Substitutions in an antibody Fv modelled against a Heliorestis Spo0A homolog

The target was a homolog of stage 0 sporulation protein A from Heliorestis, possibly a single domain of that protein. The site spanned several helices and the neighbouring strand and loop residues, mixing acidic side chains with hydrophobic patches.

Target sequence: MTSAERKENKQAILLAEDSSVQQLVIVRQLKKLGYTNLTTVSNGQEAMAMVKAYEYALILMDCEMPILDGFEATLLIRDYEFKLGRHTPIIAVSGHSFDNNAQRYLEKGMDDCLIKPIKIEELKILLEKYLS

Starting Fv: VH: EVQLQESGPSLVKPSQTLSLTCSVTGDSITDSGWSWIRKFPGNKLEYMGYISYSGKTYYHPSLKSRISITRDTSKNQYYLQLNSVTTEDTATYYCARIGLFYWGQGTSVTVSS VL: DIVLTQSPATLSVTPGDSVSLSCRASQSVGILLHWYQQKSHESPRLLIKYADDLVSGIPSRFSGSGSGTDFTLSINSVETEDFGMYFCQQAKGKTLTFGGGTKLEIK

Folding the sequences together gives this model.
């Protein structure tokens, strides 16, 4: 094992996704890409609670979730992190035409976007962009 | 600042449909999710459901057969419709932004003959 | 549904007393527990988010503690403006539930 492989395996990724089936799919894709330090939550309030407890290297944030959606969760996270001088990469995960894929996530403070169904090659490229 | 205001009838007869409007200012209703909550006499709060930023709805199972939440994005309003009301639906009704950090003032509704 | 049980139902106190209000969850909610105050003829007001995070603008005499299933809202030296209803609310999973409330009233 190389130090790069150990670093990839140790980088903490938070996945916020309300569908248990989608969680399993994305977790399997992440593990296939070598990411094993994974935390999953099912709503935006849970995502915010985890960010208060841990410093994640990256967040995959589903836009459509019950209780608190990904856009609202991002606003809370950005306000919290501003006080700490921190900016965790937050990647929108969208399956809805209403999300206006081009620019909506940037306006809400997210860093990039993946469109469902997530293709593993797109996920790989994006993770390599934000995790170095 | 986000502000929410409920409007609708204060009295509804049993078996009729309760219809309420929430007017939202300071935010676009397509930028968040929006909830309905009610408080019964005796101060019990019940989360009724919400409409998401994309227009999807979620309803509390006990209300699922009677409740409808809709919106009109051109008016920046969302709505509660509760069918077949009984005196047990007498409550103060609140609209609130999803996450429940922002609430309207509430509107009192009595269901009585 | 996660049931939240608040106790006591009513708490009669004199201004200046310090009090604690309890909220117990039927299963763990981690720190996903919020506290609201509601005075007569007003909407609920958020006091504490995430069990112990005091909301900006709320007086420091309010504090929250707990995690998992047992939570406490404390008011150090109750003031006359503090009388009213107090509710806890959980945000774990896919549905929201509220506690039955505690009425804080003047003795």
């Amino acid at each position: 094992m190389t130090s790069a492989e150990r670093k990839e395996n140790k980088q903490a990724i938070l996945l916020a996704e309300d569908s248990s089936v989608q969680q399993l799919v994305i977790v399997r894709q992440l593990k296939k890409l070598g990411y094993t330090n994974l935390t999953t939550v099912s709503n935006g309030q849970e995502a915010m609670a985890m960010v208060k407890a841990y410093e994640y290297a990256l967040i995959l944030m589903d836009c459509e979730m019950p209780i608190l959606d990904g856009f609202e969760a991002t606003l809370l996270i950005r306000d919290y992190e501003f006080k700490l001088g921190r900016h965790t990469p937050i990647i929108a995960v969208s399956g809805h035409s209403f999300d206006n894929n081009a620019q909506r996530y940037l306006e809400k403070g997210m860093d990039d976007c993946l469109i469902k169904p997530i293709k593993i090659e797109e996920l790989k490229i994006l993770l390599e962009k934000y995790l170095s | 600042e986000v502000q929410l205001q409920e409007s609708g009838p204060s009295l509804v007869k049993p078996s009729q449909t309760l219809s309420l409007t929430c007017s939202v200012t300071g935010d676009s209703i397509t930028d968040s999710g929006w909830s309905w909550i009610r408080k019964f006499p005796g101060n019990k709060l019940e989360y009724m459901g919400y409409i998401s930023y994309s227009g999807k709805t979620y309803y509390h199972p006990s209300l699922k057969s009677r409740i409808s939440i809709t919106r009109d994005t051109s008016k920046n309003q969302y709505y509660l419709q509760l069918n077949s009301v009984t005196t047990e639906d007498t409550a103060t009704y609140y609209c609130a932004r999803i996450g429940l950090f922002y609430w309207g003032q509430g509107t009192s509704v009595t269901v009585s003959s | 549904d996660i049931v939240l049980t608040q106790s006591p139902a009513t708490l009669s106190v004199t201004p200046g007393d310090s009090v604690s209000l309890s909220c117990r969850a039927s299963q763990s909610v981690g720190i996903l527990l919020h506290w609201y105050q509601q005075k007569s003829h007003e909407s609920p007001r958020l006091l504490i988010k995430y069990a112990d995070d005091l909301v900006s603008g709320i007086p420091s005499r309010f504090s929250g503690s707990g995690s998992g299933t047992d939570f406490t809202l404390s008011i150090n030296s109750v003031e006359t403006e503090d009388f009213g209803m107090y509710f806890c609310q959980q945000a774990k999973g896919k549905t929201l539930t509220f506690g039955g409330g505690t009425k804080l009233e003047i003795k």

All structures and outcomes described here were model predictions, and none was tested experimentally. Numbering runs sequentially along each chain; binder residues carry a VH or VL label, and unlabelled residues belong to the target.

In the starting model, VH faced the stretch from Cys63 to Leu76 and reached Arg104, while VL covered Asn43 to Lys52. Both chains met at Pro66 and Ile67. Each round was built on and compared with the parent, the best design up to that point.

In round 1, VH Thr30 to Arg with VL Ile31 to Thr seemed, in the model, to diminish affinity greatly. No reliable pose emerged. The backbone of VH Thr30, in CDR-H1, had hydrogen-bonded to Arg104, and VL Ile31, in CDR-L1, had rested against Ala49 and Lys52. Arginine may have been repelled by Arg104, and threonine offered less hydrophobic surface. The parent was kept.

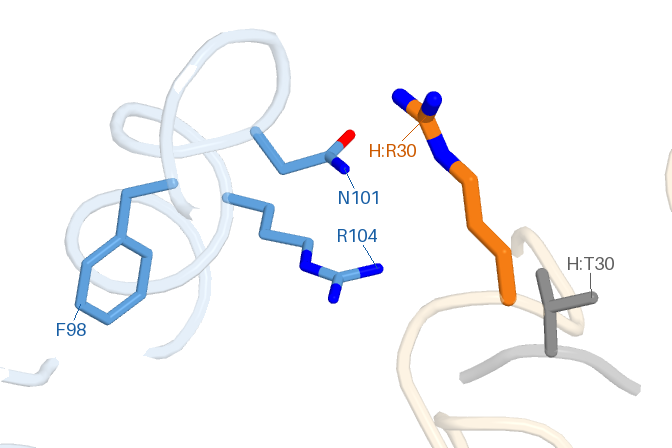
VH Thr30 to Arg near Phe98, Asn101 and Arg104, with the old side chain gray, the new one orange and target residues blue. In every panel, a dashed line is a polar contact in that particular model; the text counts only contacts that most of the models share.

Round 2 combined VH Gly33 to Asp, VH Tyr53 to Asp, VL Tyr50 to Thr and VL Lys94 to Arg. Predicted affinity was sharply reduced, and the Fv could not be placed with confidence. VH Tyr53 had covered Cys63, Glu64 and Phe71, and VL Tyr50 had covered Gln45, Met48 and Lys52. VH Gly33 had grazed Asp69, while VL Lys94 had engaged Asp18 and Pro66. Removing both rings and adding acids near Glu64 and Asp69 plausibly contributed. The variant was dropped.

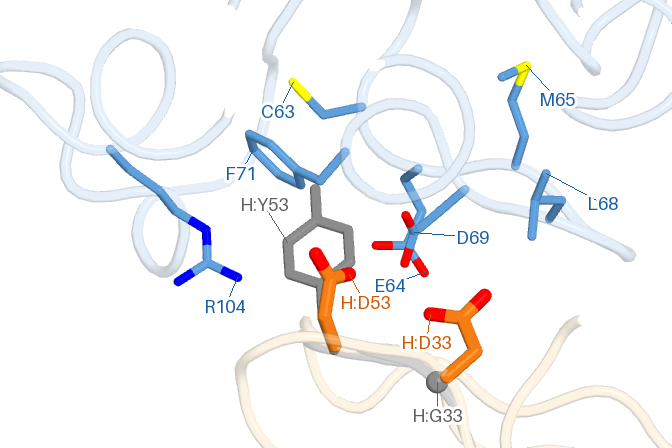
VH Tyr53 to Asp and VH Gly33 to Asp, laid onto the parent's pose near Glu64, Asp69 and Phe71.

Round 3 tested VH Ile98 to Asp and VL Thr95 to Ile, and computed binding stayed about level. In CDR-H3, the isoleucine had packed against Ile67 and Leu68. Aspartate retained Leu68 and hydrogen-bonded to the Asp69 backbone, a gain perhaps offset by the proximity of like charges. VL position 95 lost only a marginal contact with Ile67. The parent remained.

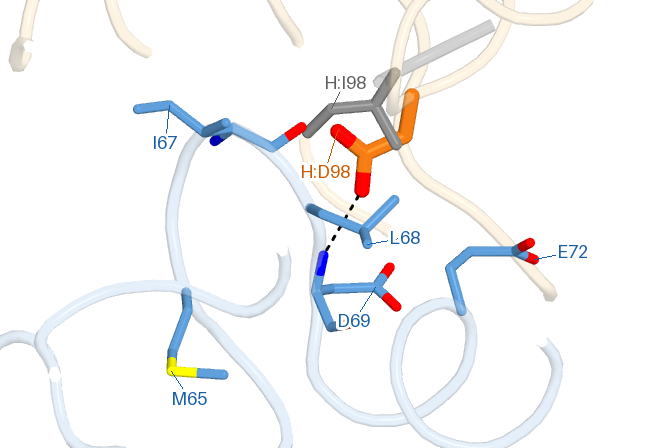
VH Ile98 to Asp beside Ile67, Leu68 and Asp69.

Against the parent, VH Ser32 to Leu and VL Tyr50 to Glu in round 4 were predicted to leave a much poorer binder. No dependable pose was found. Leucine could not reproduce the serine's hydrogen bond to Glu72. Glutamate might have complemented Lys52, but it lacked the ring that had lain across Gln45 and Met48. Neither was retained.

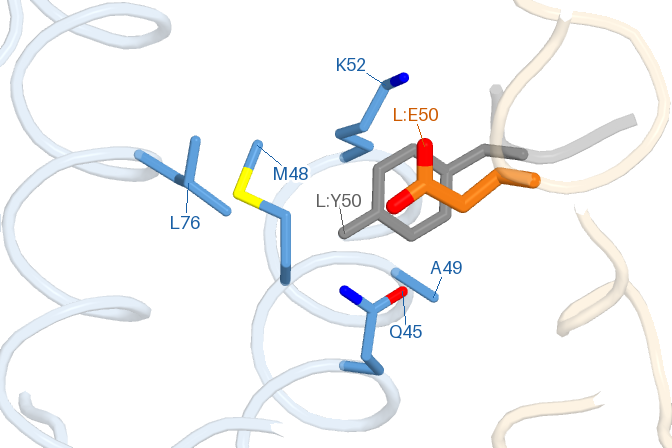
VL Tyr50 to Glu near Gln45, Met48 and Lys52.

Following VH Gly99 to Ile and VL Leu96 to Lys in round 5, modelled affinity decreased steeply, leaving no credible pose. Both original residues had met Ile67, the glycine through a backbone-to-backbone hydrogen bond and the leucine through packing. A branched side chain may have crowded that bond, and lysine would have brought charge to a hydrophobic contact. Both were discarded.

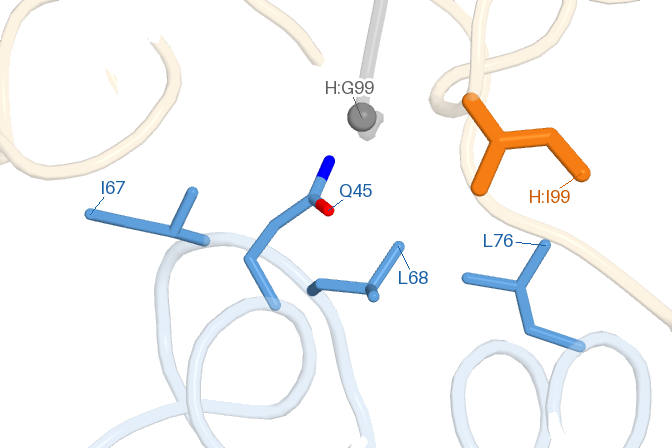
VH Gly99 to Ile near Ile67, Leu68 and Leu76.

In round 6, VH Tyr53 to Trp with VL Ile31 to Leu appeared to weaken predicted affinity severely. The pose was uncertain, although both substitutions were conservative. Shape may therefore have mattered, either for the ring against Cys63, Glu64 and Phe71 or for the aliphatic contact with Ala49 and Lys52. The parent stood.

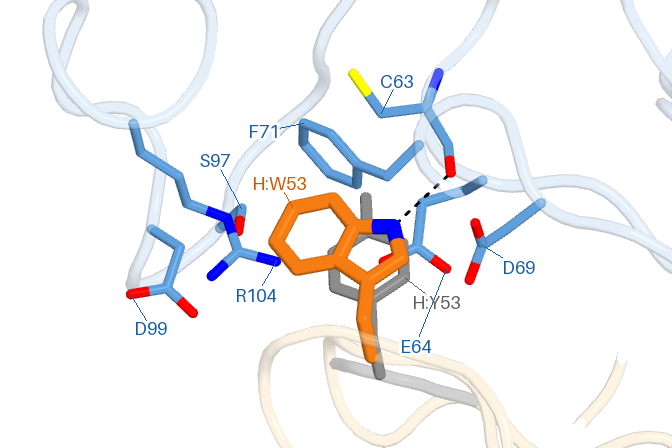
VH Tyr53 to Trp near Cys63, Glu64 and Phe71.

Round 7 introduced VH Ser52 to Gln, VH Lys56 to Arg, VH Ile98 to Ser and VL Leu32 to Val. Predicted affinity was improved. In CDR-H2, glutamine exchanged the serine's hydrogen bond to Glu64 for packing there and a bond to the Met65 backbone. Arginine formed a salt bridge with Glu64, which lysine had only brushed. VH Ser98 largely withdrew from Ile67 and Leu68, and VL Val32 kept Gln45 and Glu46 but lost Ala49. Better pairing around Glu64 was a plausible cause, though no substitution was isolated. All four entered the new parent.

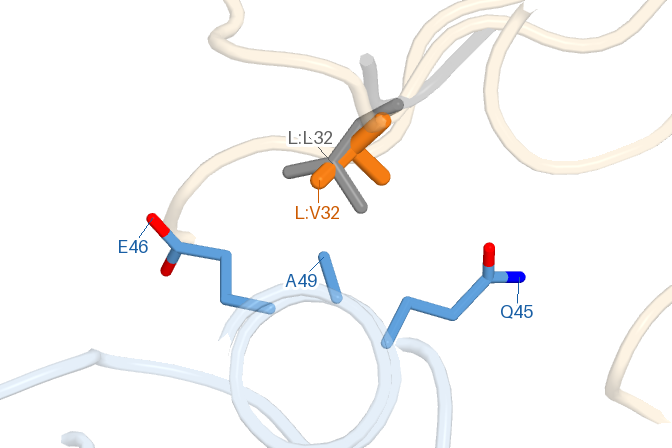
VL Leu32 to Val beside Gln45, Glu46 and Ala49.

With VH Gln52 to Ser, VH Phe101 to Glu, VL Val32 to Leu and VL Asp53 to Glu in round 8, computed binding hardly moved. Serine regained its hydrogen bond to Glu64 but gave up Met65. The VL substitutions preserved packing on Gln45 and Glu46 and a salt bridge to Lys52, and VH position 101 had no stable contact before or after. VH Gln52 and VL Val32 thus seemed dispensable in this background. The parent was unchanged.

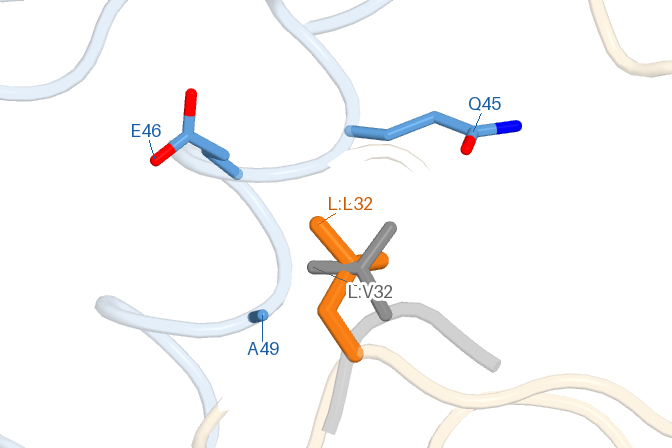
VL Val32 to Leu beside Gln45, Glu46 and Ala49.

Relative to the parent, VH Gly99 to Asn and VL Val55 to Ala in round 9 were predicted to give a better binder. The glycine by now only skimmed Gln45, Ile67 and Leu68, whereas asparagine packed against Leu68, so this position could accommodate a side chain. VL position 55 had no lasting contact in either form, and any effect there was presumably indirect. Both were carried forward.

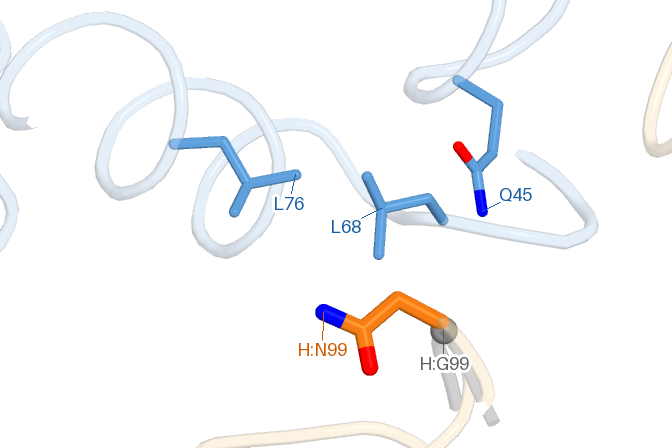
VH Gly99 to Asn near Gln45, Leu68 and Leu76.

Following VH Tyr53 to Met and VH Ser54 to Arg in round 10, expected affinity decreased markedly. The tyrosine had spanned Glu64, Asp69, Phe71, Phe98 and Asp99; methionine retained only Phe71. Arginine replaced the serine's hydrogen bond to Glu64 with salt bridges to Glu64 and Asp99, while VH Asp31 lost its bridge to Arg104. Favorable charge apparently could not compensate for the lost contacts. The pair was set aside.

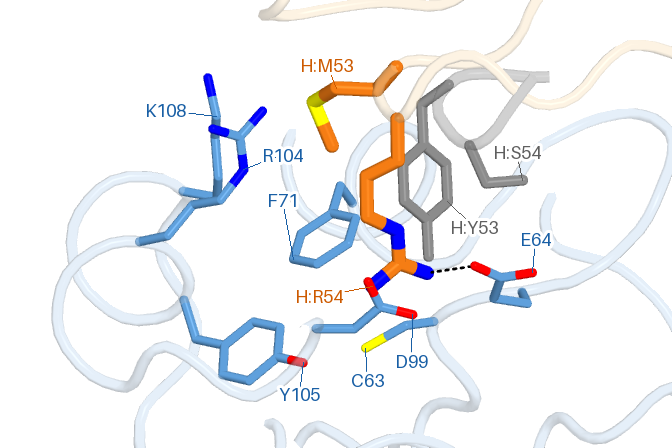
VH Tyr53 to Met and VH Ser54 to Arg near Glu64, Phe71 and Asp99.

In round 11, VH Thr30 to Ser with VH Tyr58 to Asp seemed to enhance modelled affinity. Serine gave up a faint contact with Arg104, and aspartate settled against Pro66, where the tyrosine had made no steady contact. VH Asp31 gained Lys108, VH Tyr50 shifted its hydrogen bonding from Ile67 to Asp69, and VH Asn99 left Leu68. The benefit may have come from this broader adjustment. The variant became the parent.

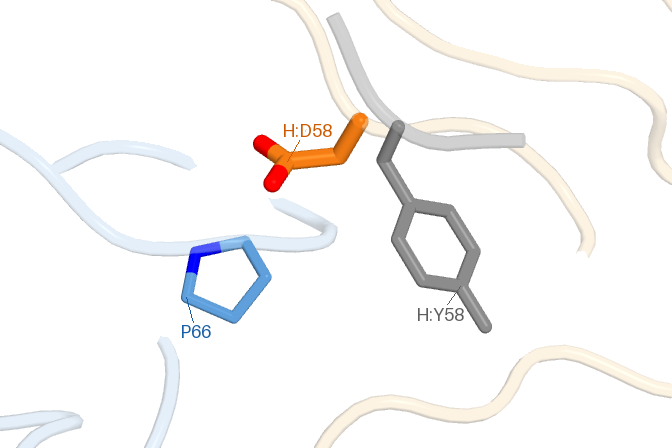
VH Tyr58 to Asp beside Pro66.

After VL Lys92 to Arg and VL Gly93 to Trp in round 12, predicted affinity was greatly reduced. In CDR-L3, arginine kept the packing on Glu46 and added a salt bridge there and a backbone bond to Asn43. Tryptophan, however, lost the glycine's backbone bonds to Asn43 and Glu46 and merely grazed Ile67. VH Tyr50 also released Ile67 and Asp69, suggesting that the added bulk disturbed the fit. Neither was adopted.

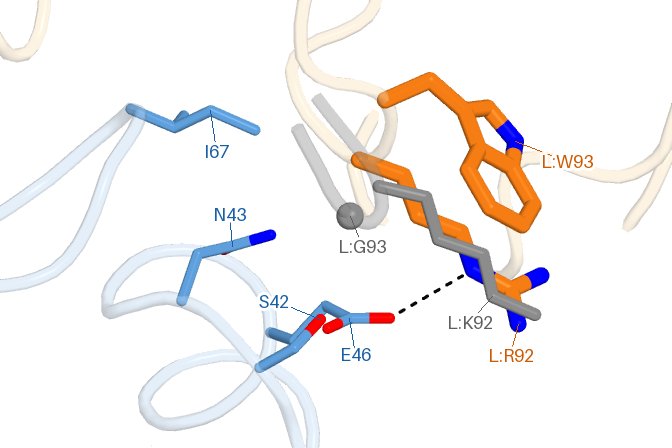
VL Lys92 to Arg and VL Gly93 to Trp near Asn43, Glu46 and Ile67.

Round 13 combined VH Gln52 to Ser, VH Phe101 to Gly, VL Asp53 to Glu and VL Leu96 to Ala, and computed binding went down. Serine hydrogen-bonded to Glu64 but lost Met65 and Asp69, while glutamate bridged to Lys52. Both had been tolerated in round 8. The likelier costs were therefore VH Phe101, which in this parent packed against Leu76, and VL Leu96, whose replacement scarcely reached Ile67. The parent was retained.

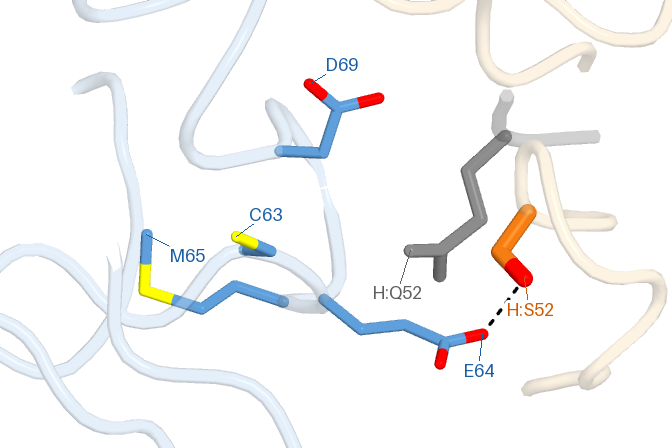
VH Gln52 to Ser near Glu64, Met65 and Asp69.

Against the parent, VH Ser54 to Glu and VL His34 to Thr in round 14 were predicted to leave a far poorer binder. The serine had hydrogen-bonded to Glu64, whereas glutamate sat close to both Glu64 and Asp99 and was probably repelled. Threonine also lost the histidine's hydrogen bond to Gln45. The variant went no further.

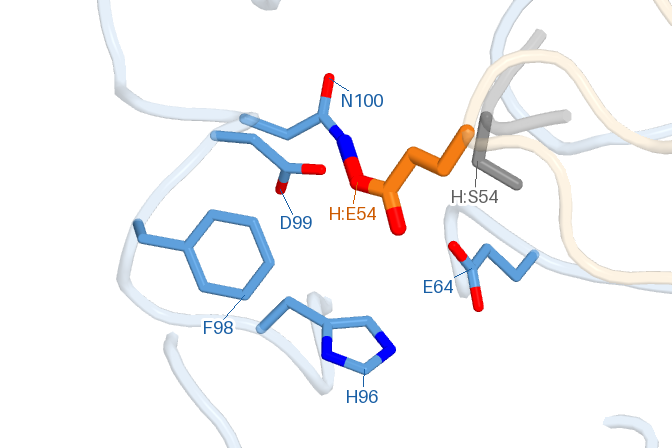
VH Ser54 to Glu near Glu64, Phe98 and Asp99.

Following VH Arg56 to His, VL Val32 to Ile, VL Tyr50 to Asp and VL Leu96 to Phe in round 15, modelled affinity decreased drastically. No trustworthy pose remained. Histidine was unlikely to sustain the arginine's salt bridges to Asp18 and Glu64, and aspartate could not match the tyrosine's coverage from Gln45 to Lys52. The other substitutions added bulk beside Gln45, Glu46 and Ile67. None was kept.

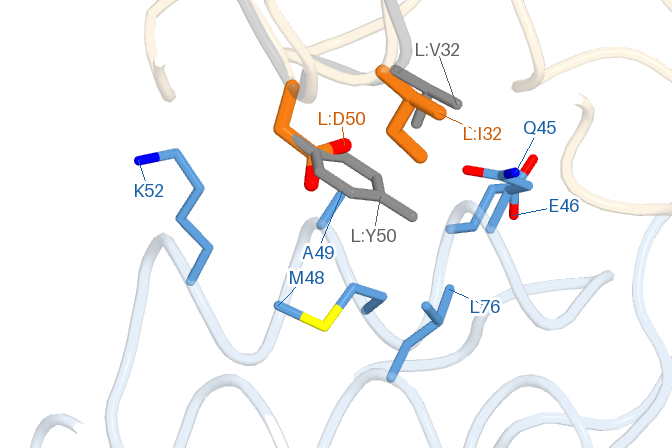
VL Tyr50 to Asp and VL Val32 to Ile, laid onto the parent's pose near Gln45, Glu46, Met48 and Lys52.

In round 16, VH Gln52 to Ser, VH Asp58 to Tyr, VL Val32 to Leu and VL Ala55 to Val seemed to diminish predicted affinity heavily. The Fv could not be positioned reliably. In the parent, these positions had contacted Glu64, Met65, Asp69, Pro66, Gln45 and Glu46. Each substitution restored a starting residue, so their effects probably depended on the other accumulated changes; the contacts alone offered no explanation. The parent stood.

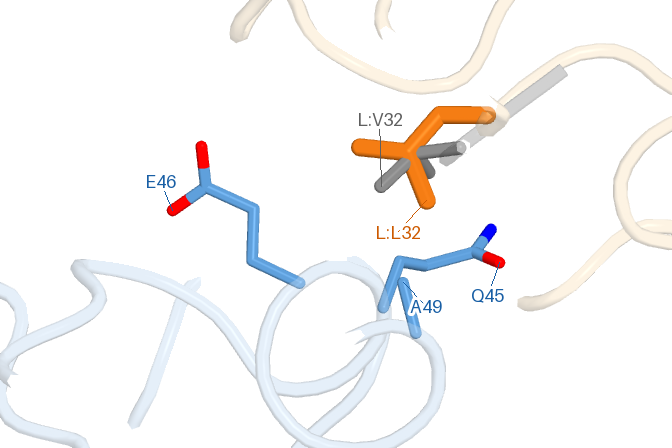
VL Val32 to Leu near Gln45, Glu46 and Ala49.

After VH Asp31 to Tyr and VL Lys94 to Ser in round 17, predicted affinity was reduced. Tyrosine preserved the backbone bond and packing with Lys108, and serine still met Pro66. VH Phe101 lost Leu76, but the local contacts did not account for the decline. The pair was not carried forward.

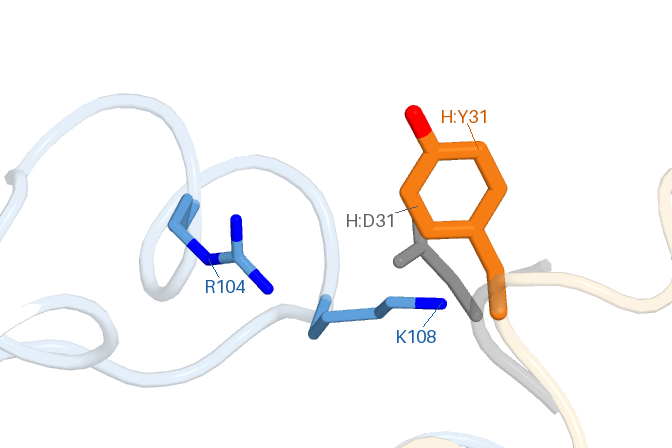
VH Asp31 to Tyr near Arg104 and Lys108.

The best design was that of round 11, which had a confidently modelled interface and was predicted to bind far better than the starting Fv. It carried VH Ser30, Gln52, Arg56, Asp58, Ser98 and Asn99, with VL Val32 and Ala55.

Final Fv: VH: EVQLQESGPSLVKPSQTLSLTCSVTGDSISDSGWSWIRKFPGNKLEYMGYIQYSGRTDYHPSLKSRISITRDTSKNQYYLQLNSVTTEDTATYYCARSNLFYWGQGTSVTVSS VL: DIVLTQSPATLSVTPGDSVSLSCRASQSVGIVLHWYQQKSHESPRLLIKYADDLASGIPSRFSGSGSGTDFTLSINSVETEDFGMYFCQQAKGKTLTFGGGTKLEIK

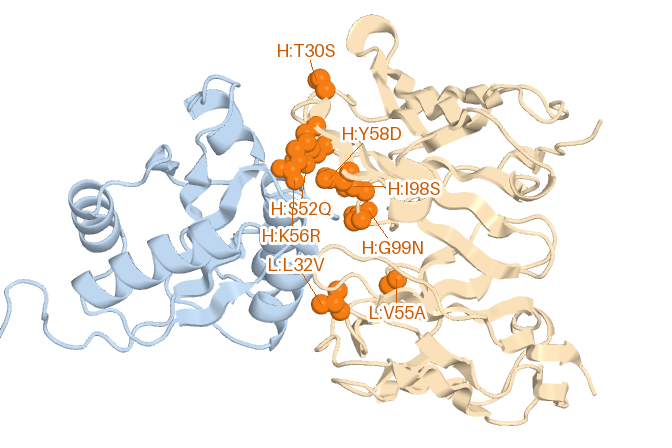
The final complex, with the target pale blue, the binder pale orange and side chains differing from the start as orange spheres.

Overall, the predictions favored a tyrosine on each flank of the site: VH Tyr53 against Glu64 and Phe71, and VL Tyr50 along Gln45, Met48 and Lys52. Every variant replacing either fared far worse, although each carried other substitutions. The acidic patch around Asp18 and Glu64 was best served by arginine at VH 56 and a small hydrogen-bonding serine at VH 54, with glutamine at VH 52 reaching the Met65 backbone and VH Asp58 beside Pro66. Hydrophobic side chains at VL Leu96, VL Ile31 and VH Phe101 suited Ile67, Ala49 and Leu76, respectively, while glycine at VL 93 allowed backbone bonds to Asn43 and Glu46. The models argued against an acid between Glu64 and Asp99, bulk at VL 93, and trading broad aromatic packing for additional salt bridges.